# An antibody Fv against a Haloferax halobacterial output domain

The surface covered by this antibody Fv comprised a loop rich in leucine and proline, together with neighbouring acidic helices, on a halobacterial output domain-containing protein from Haloferax. Nothing was measured in the laboratory: all structures and binding effects were computational predictions.

Target sequence: MPAEKVPLSIAVVEAVADAQRLDPLNLPAPLTDAVDPDALDALFRNGTGHVSFDYCGNKVTAGADGSVEVTPLKEV

Starting Fv: VH: EVQLQQSGPELVKPGASVKMSCKASGYTFTDNAMHWVKQKPGQGLEWIGYILPKYGYAKYNEKFKGKATLTSDKSSSTAYMELSSLASEDSAVYYCARHDGQPPFAYWGQGTLVTVSA VL: NIMMTQSPSSLAVSAGEKVTMSCKSSQSLFNSEDQKNFLAWYQQKPGQSPKLLIYWASTRASGVPDRFTGSGSGTDFTLTISSVQAEDLAVYYCHQNILTNTFGGGTKLEIK

Co-folded model of the target and the binder:
Amino acid sequence: MPAEKVPLSIAVVEAVADAQRLDPLNLPAPLTDAVDPDALDALFRNGTGHVSFDYCGNKVTAGADGSVEVTPLKEV
Amino acid sequence: EVQLQQSGPELVKPGASVKMSCKASGYTFTDNAMHWVKQKPGQGLEWIGYILPKYGYAKYNEKFKGKATLTSDKSSSTAYMELSSLASEDSAVYYCARHDGQPPFAYWGQGTLVTVSA
Amino acid sequence: NIMMTQSPSSLAVSAGEKVTMSCKSSQSLFNSEDQKNFLAWYQQKPGQSPKLLIYWASTRASGVPDRFTGSGSGTDFTLTISSVQAEDLAVYYCHQNILTNTFGGGTKLEIK
């Protein structure tokens, strides 16, 4: 599949929405509540690294390669 | 006051393309998705897709991939839709609608009538 | 793909009468995290753009008269107009936006 260059902020919102089975435009909180979306889009200079943060009840790990992993936060 | 002003009616021949516009005012254009909706004469509403103007990122109803192309111009606060390879089934009114999250589609353009006639 | 089915396709009533119309979805529109149904109703008067009436199944949009009431949950939803007025002549559409966007086929309301 050809790689489409989507901003990482969009990739994060779409991955979280998929995990919640909800349209990304209807998530209950904007990404800016968790991280600066513009900073996230500009974070990686040369295609390596990752960042993790909490968003909409999930642990989100976003990679410089555009990958996004979403794991529900564990309740104790 | 939020306003969505759409371009005027289009009369086009089969096989041609048409590009219509939706000029937004009264809000920050890059803050909201802009959706497009088709309505054939005397028929219901059919969602085409949306664009995120901040990114130029568009998503489409699968039915309209290859038919519709969504773009925008941030400097003029204008969203565009181009319809290609026009046929009689493309004759419709096309609306733009702003995504408000909650509530959904609270603001609609006045519609652009496209008539495909031999 | 979520299919939306409205019934009846049309009806005619006298002013002052109560009207109900149905909208059914092929999948649940309820999101358990939000505790909301992602179902909206629109009114489209002749020659006009659609106007939002109801969202979250039962919340009236700003400026919508009290005679419009939305109800239902999951896959079965109803729009009720408690005392129909002449200006209510329109087609009414339901709309799901839990996953993409799908409109029902519409219910045309005529006033005798």

Numbering is sequential along each chain. Binder residues are marked VH or VL, and unmarked residues belong to the target. Each step mutated the current lead, the best design up to that point, and was compared with it.

In the starting model, VH A33, VH Y50 and VH H99 surrounded target L25, while VL CDR3 lay along L22, D23 and N26. VH CDR2 covered V6, P7, S9 and I10 and formed salt bridges with E14 and D38.

## The target loop from L22 to P30

Step 1, I to F at VL position 98, underperformed the starting design in silico. The backbone hydrogen bond to target D23 survived, and the ring added packing against L22. The contacts did not explain why this apparent gain came with a poorer result.

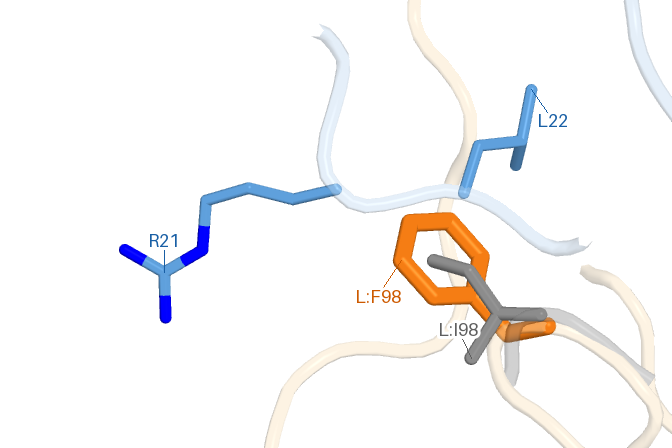
VL I to F at position 98 near R21 and L22, with the old side chain gray, the new one orange and target residues blue. These views use one predicted model apiece and draw its polar contacts as dashes; the text goes by what most predictions agree on, which may be fewer bonds.

In step 2, Y to I at VH position 50 gave a far poorer predicted binder. The tyrosine had packed against target L25, and the variant could not be placed with confidence. A shorter, branched side chain probably could not replace the broad aromatic face.

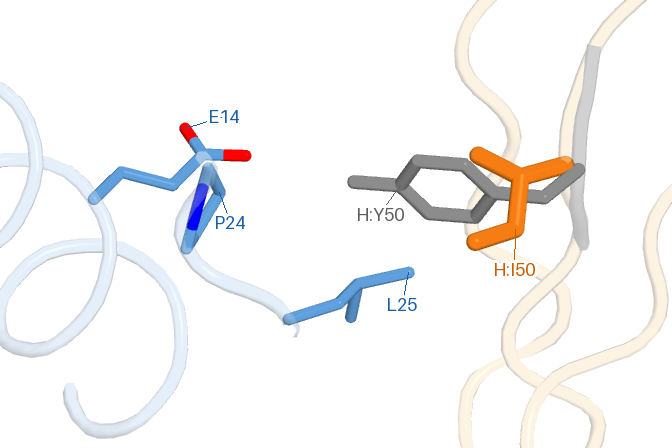
VH Y to I at position 50, laid onto the earlier design's pose, with target E14, P24 and L25.

Step 3 combined G to R at VH position 101 with N to H at VL position 97 and L to S at VL position 99, and scored about level with the current lead. Where glycine had only grazed the loop, arginine packed against N26, L27 and P28 and hydrogen-bonded to the loop backbone. VL H97 kept the backbone bond to N26, but VL S99 gave up packing on L22. Gain and loss may have cancelled.

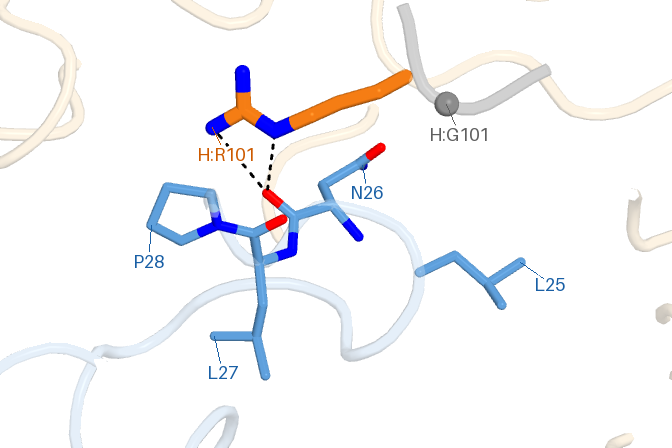
VH G to R at position 101, with target L25 to P28.

Step 4, G to M at VH position 101 and E to H at VL position 33, outperformed the current lead in silico. Methionine reached A29 and P30, a nonpolar patch suited to its flexible chain. Histidine packed against Q20, where glutamate had made no stable contact, and removed a negative charge near an acidic target. Either could have helped, and both were carried forward.

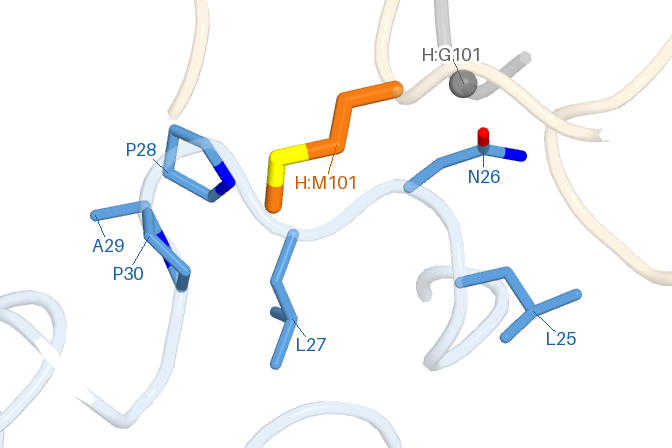
VH G to M at position 101, with target L25 to P30.

## The helical face and the VL loops

Step 5 introduced Y to V at VH position 55 and K to R at VH position 59, and scored below the current lead. Valine retained the contact with I10 but lost the tyrosine's packing on P7 and hydrogen bond to S9. Arginine lay against P24 instead of pairing with E14. A new contact between VL N31 and L22 apparently did not compensate.

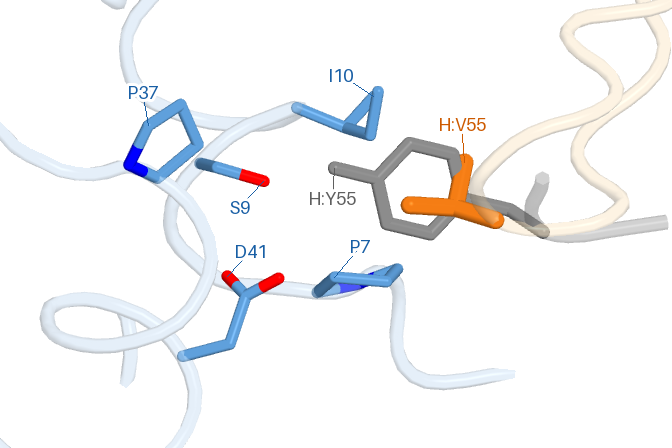
VH Y to V at position 55, with target P7, S9, I10, P37 and D41.

N to Y at VL position 97, in step 6, made a better predicted binder and was kept. Both residues bonded to target N26 through their backbone, so the contacts did not account for the gain. The ring may have supported the antibody's own loops.

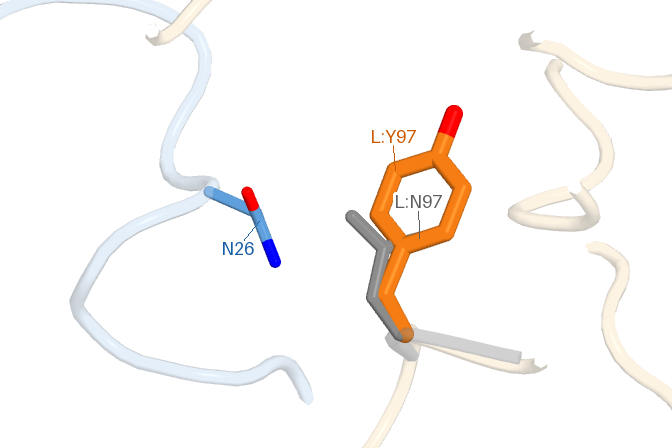
VL N to Y at position 97, with target N26.

Step 7 paired N to D at VL position 31 with D to T at VL position 34, and left the prediction essentially unchanged. VL D31 packed on L22 in place of the asparagine's hydrogen bond to the Q20 backbone. Threonine packed on P28, which aspartate had only brushed, and VL I98 also met L22. The added packing may have offset the lost bond, and neither mutation was retained.

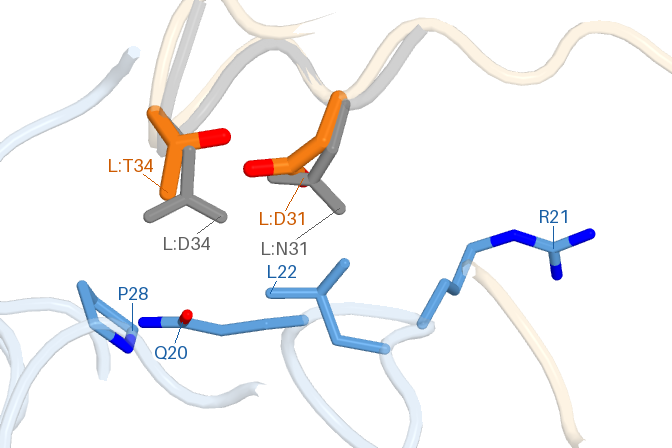
VL N to D at position 31 and D to T at position 34, with target Q20, R21, L22 and P28.

In step 8, L to F at VH position 52 with Y to N at VL position 97 scored far below the current lead. Phenylalanine packed on L25, and asparagine added contacts with N26. However, VH H99 lost its hydrogen bond to N26, and VH K59 switched from E14 to D23. The reversion undid step 6, but the larger ring may also have disturbed the fit.

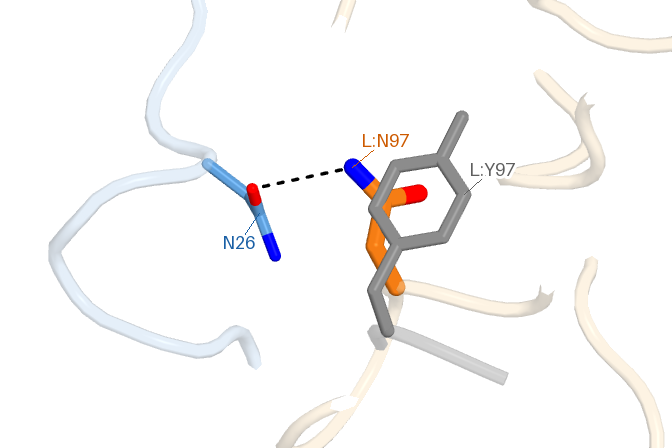
VL Y to N at position 97, with target N26.

Step 9, H to F at VH position 35 and Y to R at VH position 55, underperformed by a wide margin in silico. Arginine stayed against P7 and formed salt bridges with D38 and D41, but lost S9 and I10. Phenylalanine packed on L25, which histidine had scarcely reached, while VH H99 lost its bond to the L25 backbone. The new charge pairs did not appear to repay these losses.

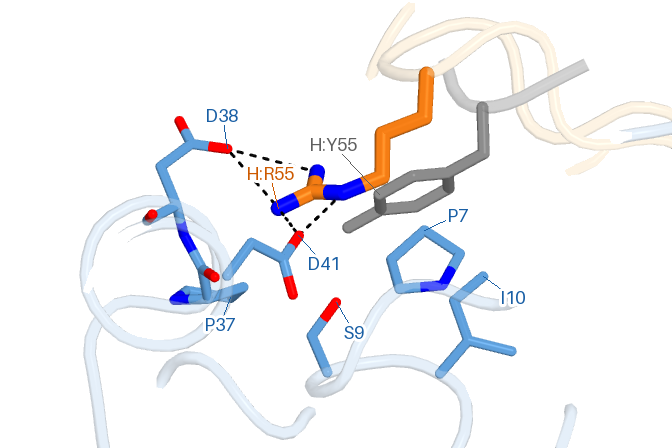
VH Y to R at position 55, with target P7, S9, I10, D38 and D41.

## The rim and core of the interface

Step 10 made M to G at VH position 101, H to D at VL position 33 and Y to S at VL position 97, yielding a much poorer predicted binder. No reliable binding arrangement emerged. The side chains that had covered P30 and Q20 were gone, as was the tyrosine from step 6, and their separate effects could not be resolved.

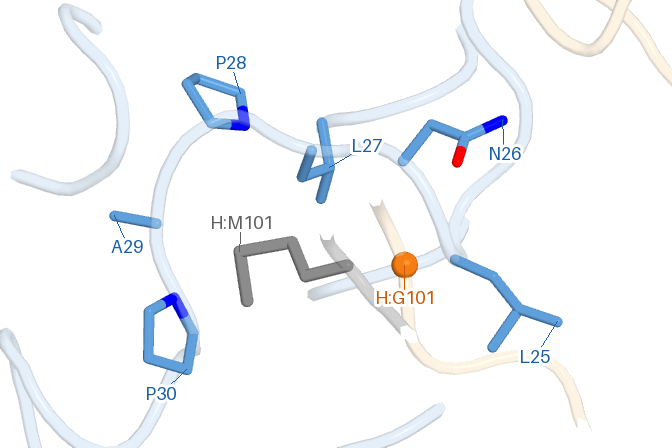
VH M to G at position 101, with target L25 to P30.

Step 11 comprised Y to M at VH position 55, Y to F at VH position 57 and L to N at VL position 99, and scored far below the current lead. Both VH replacements preserved nonpolar packing around I10, but without hydroxyls they lost the hydrogen bonds to S9 and E14. VL N99 no longer packed on L22. The helical face seemed to need more than hydrophobic cover, although the VL mutation may have shared the cost.

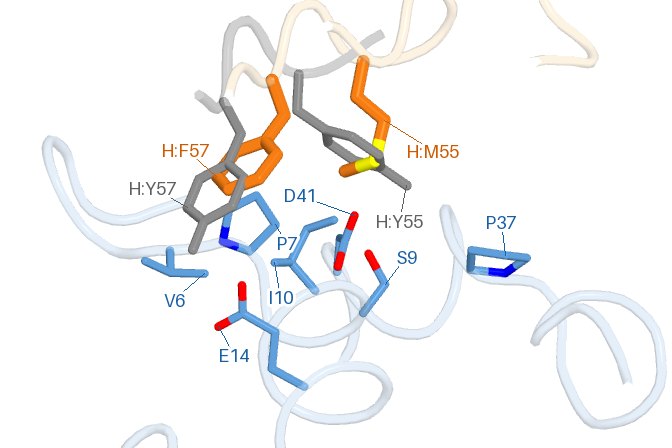
VH Y to M at position 55 and Y to F at position 57, with target V6, P7, S9, I10 and E14.

A much poorer predicted binder also came from step 12, K to R at VH position 54 and H to S at VL position 33. Despite keeping the positive charge, arginine did not reproduce the lysine's salt bridge with D38. Serine, perhaps too short, lost the contact with Q20.

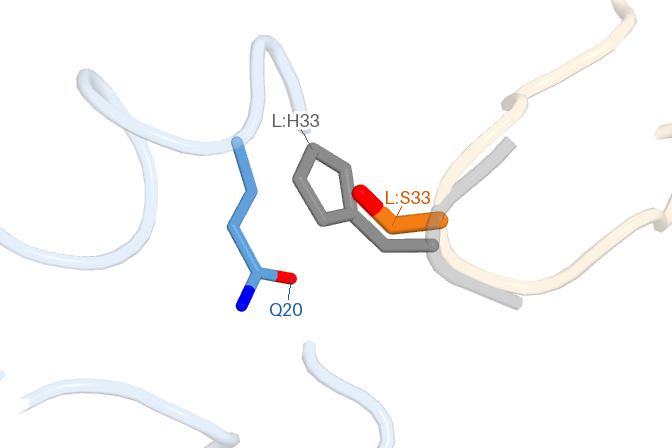
VL H to S at position 33, with target Q20.

In step 13, three VH mutations, H to F at position 35, Y to A at position 50 and K to R at position 59, underperformed heavily in silico. Phenylalanine reached L25, but alanine lost contact with it, and arginine left E14 for D23 and P24. VH Y55 also came away from P7 and S9, and VL T100 from D23, suggesting a wider shift of the interface.

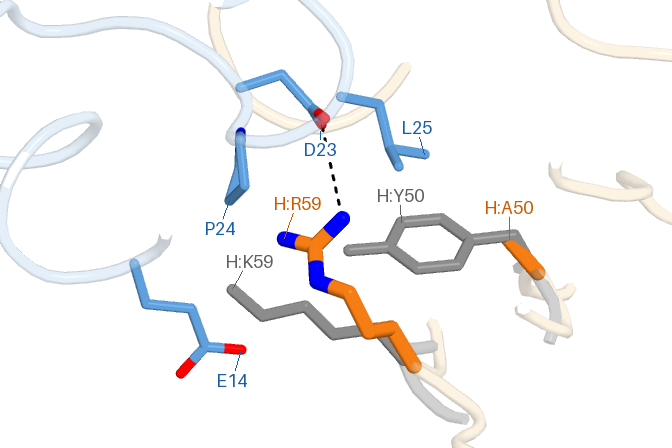
VH K to R at position 59 and Y to A at position 50, with target E14, D23, P24 and L25.

Step 14, K to N at VH position 54, Y to H at VH position 55 and T to N at VL position 100, scored far below the current lead. VL N100 preserved the backbone bond to D23. Neutral VH N54 lost the salt bridge with D38, VH H55 held only I10, and VH K59 parted from E14. The weakened hold on the helices was the likeliest cause.

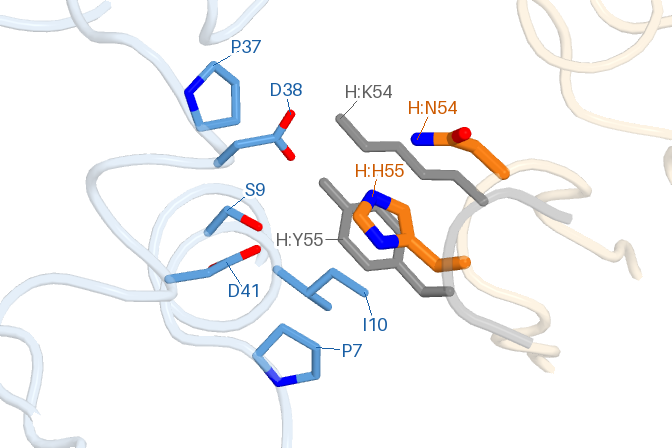
VH Y to H at position 55 and K to N at position 54, with target P7, S9, I10, D38 and D41.

## Around N26 and P28

Y to R at VL position 97 was a poorer predicted binder in step 15. Arginine kept the backbone bond to N26 and added packing and a further hydrogen bond there, while VH H99 lost its own bond to N26. As in step 8, the two binder residues may have competed for one partner.

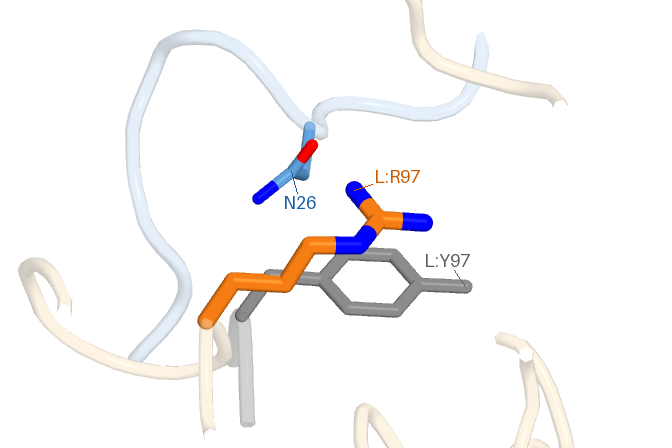
VL Y to R at position 97, with target N26.

Step 16 brought together A to P at VH position 33, S to A at VL position 32 and D to V at VL position 34, and scored above the current lead. Proline packed on L25 as alanine had, possibly stiffening its loop. Valine replaced a marginal acidic contact with nonpolar packing on P28, VL A32 lightly touched V76, and VL N31 gained contact with L22. All three were carried forward, their individual contributions unknown.

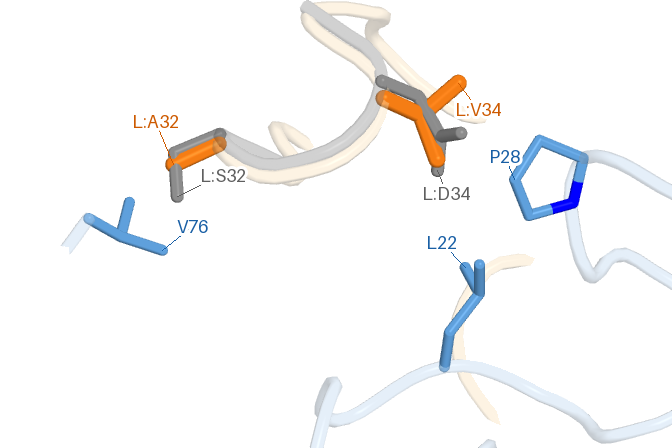
VL D to V at position 34 and S to A at position 32, with target L22, P28 and V76.

Step 17, Y to D at VH position 55 with Y to F at VL position 97 and I to V at VL position 98, strongly underperformed in silico. Both VL replacements kept their backbone bonds and added contacts with N26. VH D55 lost P7 and S9 and only grazed I10, while VH L52 and VH Y57 also lost packing on I10. A short acid near D38 and D41 plausibly loosened this side of the interface.

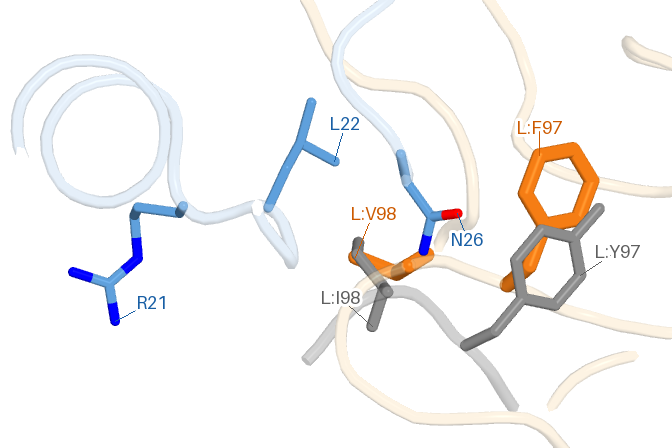
VL I to V at position 98 and Y to F at position 97, with target R21, L22 and N26.

## The resulting interface

The best design came from step 16 and was a far better predicted binder than the start, with a confidently modelled interface. It carried the substituted residues VH P33, VH M101, VL A32, VL H33, VL V34 and VL Y97.

Final Fv: VH: EVQLQQSGPELVKPGASVKMSCKASGYTFTDNPMHWVKQKPGQGLEWIGYILPKYGYAKYNEKFKGKATLTSDKSSSTAYMELSSLASEDSAVYYCARHDMQPPFAYWGQGTLVTVSA VL: NIMMTQSPSSLAVSAGEKVTMSCKSSQSLFNAHVQKNFLAWYQQKPGQSPKLLIYWASTRASGVPDRFTGSGSGTDFTLTISSVQAEDLAVYYCHQYILTNTFGGGTKLEIK

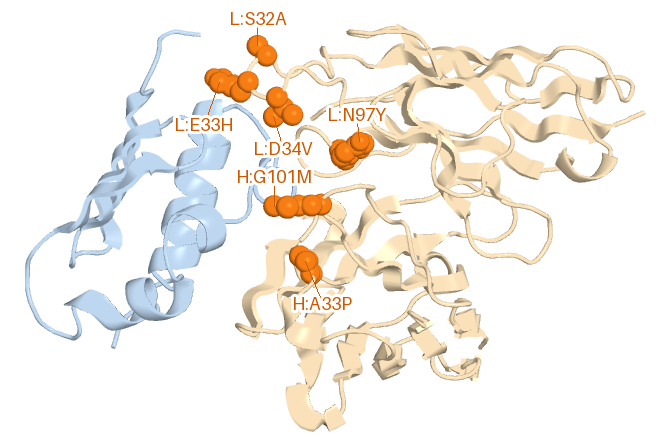
The final complex, with the target pale blue, the binder pale orange and side chains that differ from the start as orange spheres.

The predictions favored enclosing target L25 with aromatic VH Y50, compact VH P33 and VH H99, which also hydrogen-bonded to N26. VL F38 and VL L99 supplied nonpolar cover for L22, and the VL CDR3 backbone held D23 and N26. Tyrosine was the preferred side chain among those compared at VL position 97.

On the helical face, the models favored tyrosines at VH positions 55 and 57, combining packing on I10 with hydrogen bonds to S9 and E14, and lysines at VH positions 54 and 59 for D38 and E14. At the rim, they favored nonpolar VH M101 and VL V34 over P28 to P30, and VL H33 against Q20. Most of these preferences rested on combined mutations.

The predictions argued against shrinking VH Y50, replacing the VH CDR2 tyrosines, exchanging its lysines for arginine, or adding contacts around L25 and N26 at the expense of the hydrogen bonds made by VH H99.